Side-chain edits at the interface of a minibinder with quinol oxidase

The starting design was a 69-residue minibinder that set three helices against a largely loop-built surface of its target, a quinol oxidase from Pseudomonadota. The target sequence may represent a single domain of that protein. All structures were predicted, and all changes in binding were computed from them rather than measured.

Target sequence: MISSVTGAEGTTPYTAVKNAKGVQEIVMTAKSYSFSPDRVIVQVGVAVELKIKKSGWTPHTFIIDDPASGLDIKEKLRASKYTVIKFTPEQKGEFAFYCGKKLPFGKSHREKGMHGILEVR

Starting design: ENFARYPGYREFAREFRSLLVAYLNEEISADEAIRRIREAAARHGIPLESAEQFMAMYEFMNREEERAQ

On binder helix 1, R17, L20 and V21 lay against target W57, while F16, L20 and Y23 covered the hydrophobic target stretch of L103, P104 and F105. Binder L24 met target P59, K101 and L103. Helix 2 brought A30 and I34 to target P104. On helix 3, A51, F54 and M55 gathered around target F105, Y58 and N62 supplied hydrogen bonds, and E59 formed a salt bridge with target K112. Each step edited the best binder so far, called the parent.

In step 1, E59F+E66W made predicted binding much weaker. Binder F59 could not keep the salt bridge to target K112, whereas E66 had only grazed target K31. The variant could not be placed reliably, so a cost from the lost charge pair is only an inference.

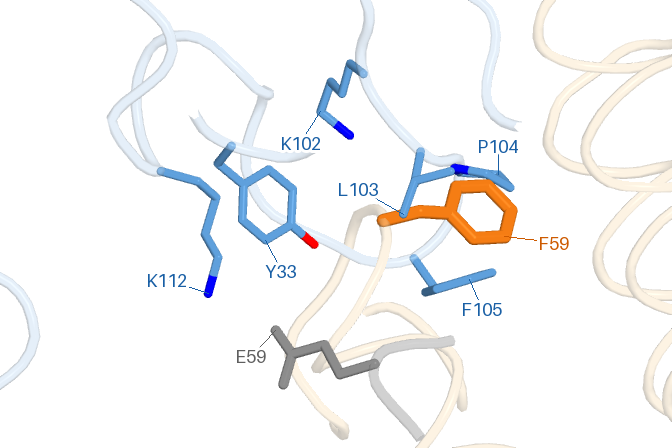
E59F laid onto the parent's pose near target Y33, L103 and K112, with the old side chain gray, the new one orange and target residues blue. Each close-up shows one of several predicted models, with close polar atoms joined by dashes; some don't hold up in repeat predictions, and the text doesn't count them.

Step 2, F16A+R17K+E66S, gave a much lower predicted affinity. Binder A16 no longer reached target F105, K17 stayed against target W57, and S66 found no lasting partner. Despite new hydrogen bonds elsewhere, binder L20 lost target L103 and F105, so removing the phenyl ring may have loosened the packing around helix 1.

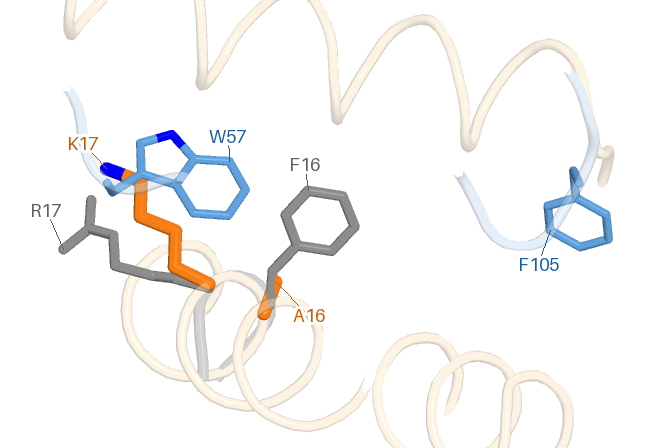
R17K and F16A with target W57 and F105.

With R17W+F54S+M55F in step 3, predicted affinity fell sharply. Binder R17 had rested on target W57, and F54 and M55 on target F105. No dependable pose emerged; the two new rings may have crowded the interface, or serine may have left a polar gap.

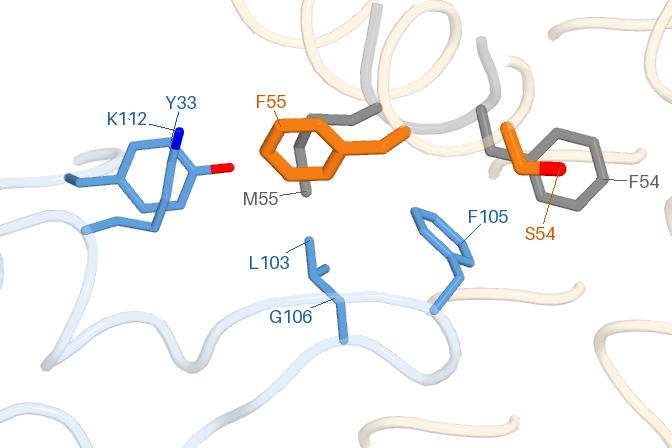
M55F and F54S with target Y33, L103, F105 and G106.

Step 4 introduced F16W+R17K+I34V, and the variant was expected to be a far weaker binder. The original side chains had together covered target W57, P104 and F105. Their replacements were chemically similar but differently shaped, and the modelled complex was too uncertain to show which mattered.

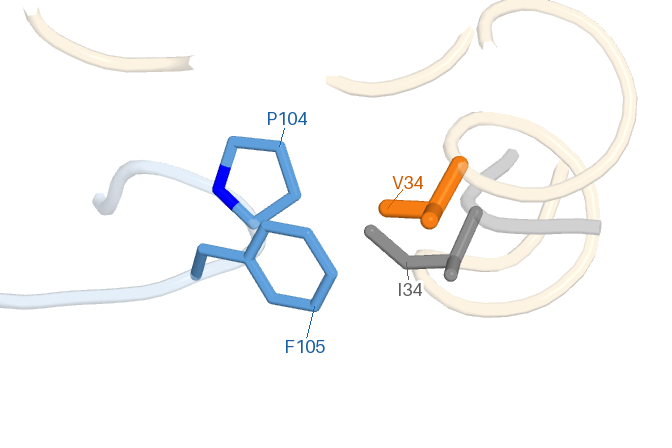
I34V beside target P104 and F105.

In step 5, M55W+E59F was expected to reduce affinity greatly. A rigid indole replaced the flexible methionine that had fitted against target L103, F105 and G106, and the charge partner of target K112 was again removed. Either could have contributed, but no reliable placement was obtained. The starting design remained the parent.

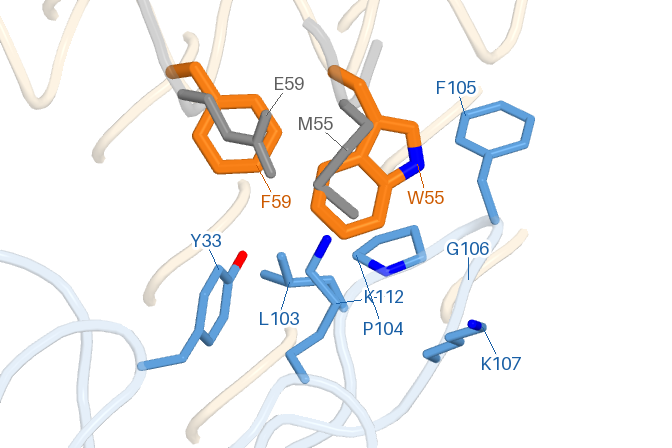
M55W and E59F with target L103, F105, G106 and K112.

In step 6, Y58L+N62I made predicted binding stronger. Binder Y58 had hydrogen-bonded to target S32 and T58 and touched target Y33, W57, L103 and F105; the smaller L58 kept only target W57. Binder position 62 traded a hydrogen bond to target W57 for isoleucine packing against target S32 and Y33.

Elsewhere, binder Y23 gained a hydrogen bond to the backbone of target K102, binder N25 and F54 reached target P59 and P104 respectively, and binder F16 and L20 drew away from target F105. Compact nonpolar side chains on helix 3 may have let the binder seat more comfortably, although neither edit was tested alone. Both were carried forward in the new parent.

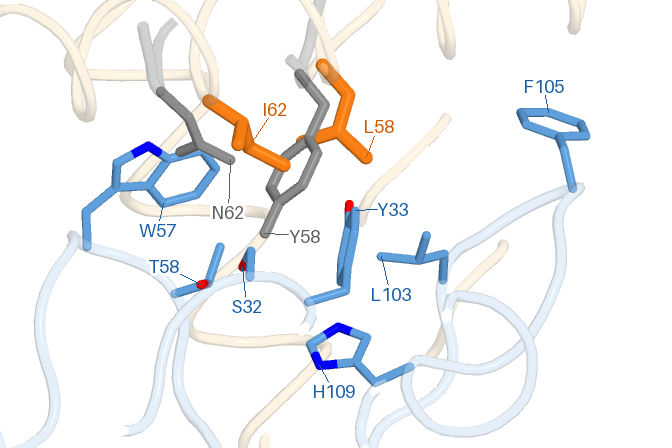
Y58L and N62I with target S32, Y33, W57 and T58.

Step 7, I34A+Q69L, lowered predicted affinity substantially. Binder I34 had spanned target P104 and F105, but alanine reached only the latter. Binder position 69 had no persistent contact before or after, so lost hydrophobic bulk on helix 2 was the likelier cause.

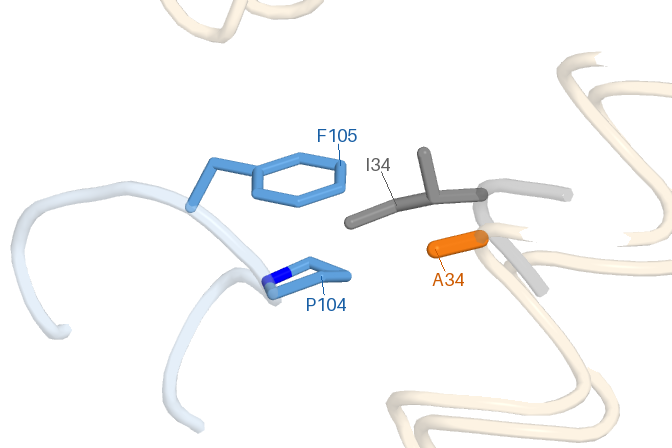
I34A beside target P104 and F105.

After A51M+Q69R in step 8, predicted binding was far weaker. Binder M51 touched target F105 as alanine had, and R69 brushed target S55 and G56. Binder Y23 and A30 gained packing, while E59 lost a hydrogen bond it had made to target Y33 in the parent. These modest changes did not explain so large a decline.

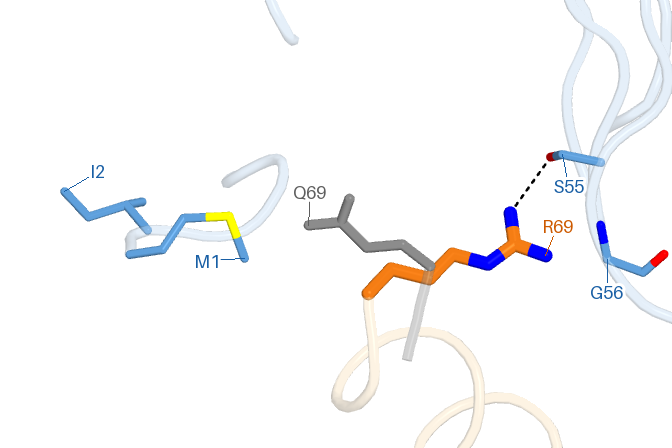
Q69R with target M1, I2, S55 and G56.

Step 9 combined F16L+M55L, and predicted affinity fell steeply. In the parent, binder F16 only skimmed target W57, whereas binder M55 lay against target L103 and F105. The variant had no trustworthy pose. Since both positions stayed hydrophobic, side-chain shape may have mattered, at the interface or within the binder.

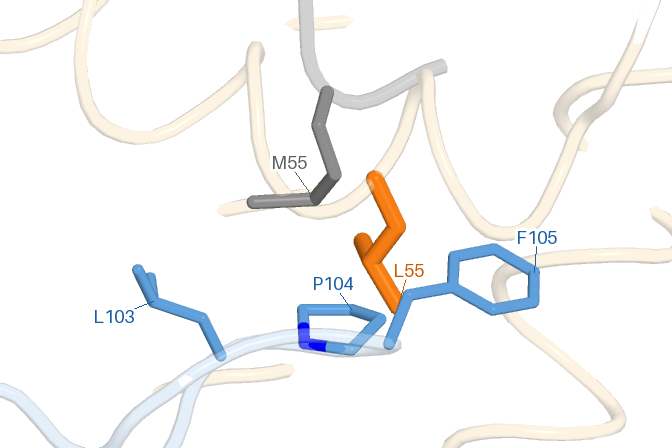
M55L laid onto the parent's pose, with target L103, P104 and F105.

In step 10, N2L+N25D+Q69G was expected to reduce affinity markedly. Binder N25 had touched target P59 and hydrogen-bonded to target K76; D25 instead formed salt bridges with target K76 and K101. Neither edited end of the binder held the target, and binder L58 lost target W57. Exposed salt bridges often barely repay the cost of shedding water, which may be why these did not rescue the combination.

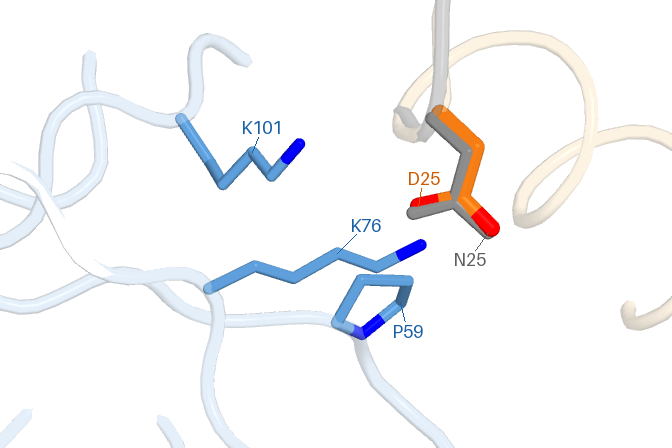
N25D with target P59, K76 and K101.

With L24Y+E65D+Q69N in step 11, predicted affinity rose. Binder Y24 kept the leucine's contacts with target T58 and P59 and its backbone hydrogen bond to target K101. It also lay against target K101 and H109 and hydrogen-bonded to that histidine. Nearby, binder Y23 gained packing and a backbone-directed hydrogen bond at target L103.

The shorter binder D65 still touched target W57 but gave up the glutamate's hydrogen bonds to it, and binder N69 had no regular partner. The reach and hydroxyl of tyrosine offered the most plausible explanation, though that edit was not isolated. All three edits passed into the new parent.

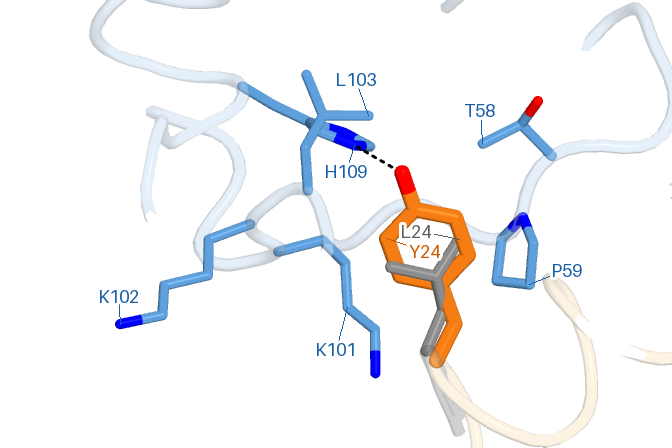
L24Y with target T58, P59, K101 and H109.

Step 12, R17E+E59P, was expected to yield a much weaker binder. It reversed the charge beside target W57 and put proline into helix 3, where binder E59 had made only glancing contact with target K112. No credible pose was found. Proline lacks the amide hydrogen that a helix uses and may have distorted this one.

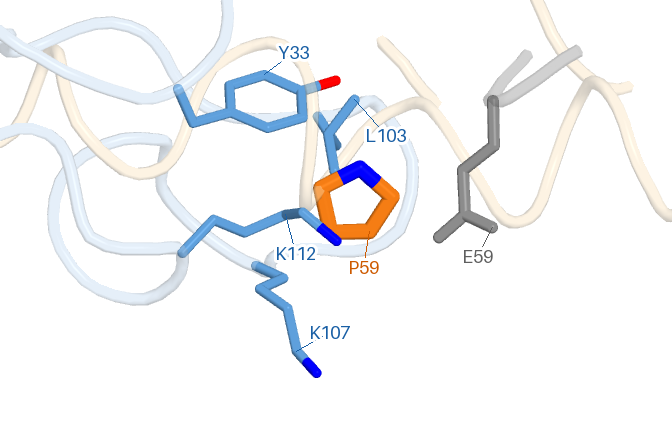
E59P laid onto the parent's pose, with target Y33, L103, K107 and K112.

For R17E+L20G in step 13, predicted affinity was far lower. Both original residues had lain on target W57, and binder L20 had also met target P104. The new contacts could not be established, but glycine removed a hydrophobic side chain and probably made helix 1 less stable.

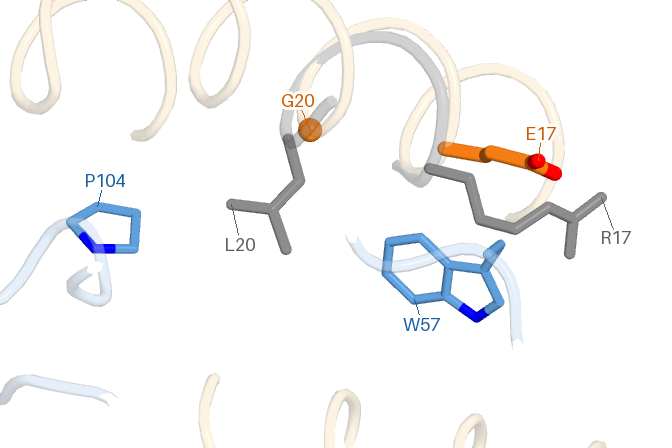
R17E and L20G laid onto the parent's pose, with target W57 and P104.

In step 14, Y23I+F54M+D65M greatly weakened predicted binding. Binder I23 still touched target L103 and P104 but lacked the tyrosine's hydrogen bonds to the backbone of target K102 and L103. The two methionines kept contact with target F105 and W57. The binder also shifted, with its V21, I34 and M55 losing contacts, which suggested that the hydroxyl may have helped hold it in register.

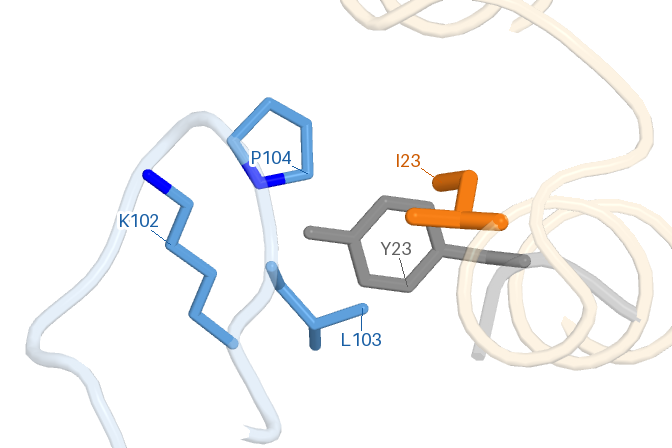
Y23I with target K102, L103 and P104.

Step 15 introduced I34Q+L58M, and predicted affinity dropped sharply. Binder Q34 hydrogen-bonded to the backbone of target P104 but gave up the isoleucine's packing against target P104 and F105. Binder M58 stayed on target W57. As in step 7, reduced nonpolar cover of the target proline was a plausible cause.

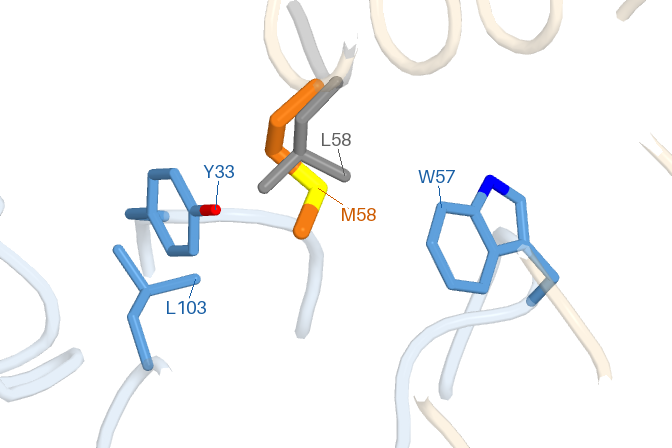
L58M with target Y33, W57 and L103.

With R17P+N25I in step 16, predicted binding was much weaker. Binder P17 still met target W57, while I25 lost the asparagine's light touch on target P59. Binder V21 and L58 both left target W57, and binder I62 left target Y33, although helix 3 made other contacts. A proline-induced distortion of helix 1 could account for this rearrangement.

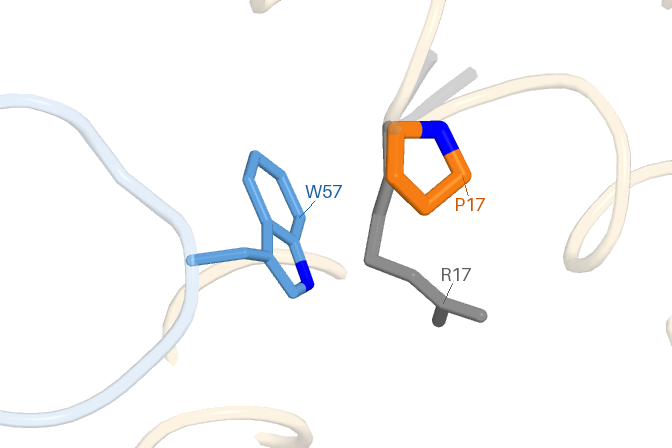
R17P beside target W57.

The best design came from step 11 and carried L24Y+Y58L+N62I+E65D+Q69N. It was expected to be a far stronger binder than the starting design, and its interface was modelled with confidence.

Final design: ENFARYPGYREFAREFRSLLVAYYNEEISADEAIRRIREAAARHGIPLESAEQFMAMLEFMIREDERAN

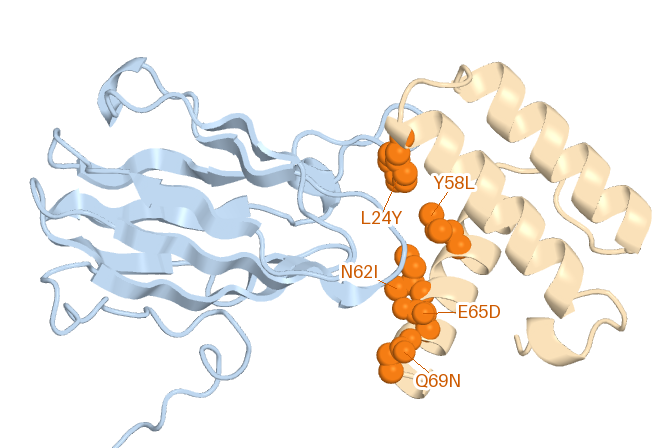
The whole final complex, with the target pale blue, the binder pale orange and side chains that differ from the start as orange spheres.

Overall, the predictions favored nonpolar cover of two target patches. Target W57 was surrounded by binder R17, L20, V21, L58 and D65, with medium-sized aliphatic side chains at positions 20, 21 and 58. The target loop from L103 to F105 was covered by binder L20, Y23, A30, I34, F54 and M55. Tyrosines were favored at binder positions 23 and 24, where they combined packing with hydrogen bonds to the target loop backbone and target H109, respectively. On helix 3, the preferred pairing was L58 with I62, the latter against target S32 and Y33.

The predictions disfavored variants with proline or glycine in the contacting helices, a smaller or polar residue at binder position 34, or replacements of binder F16, R17, F54, M55 or E59. New salt bridges or hydrogen bonds did not ensure higher predicted affinity when packing was lost. Because every step combined edits, these preferences are firmer for the combinations than for any single position.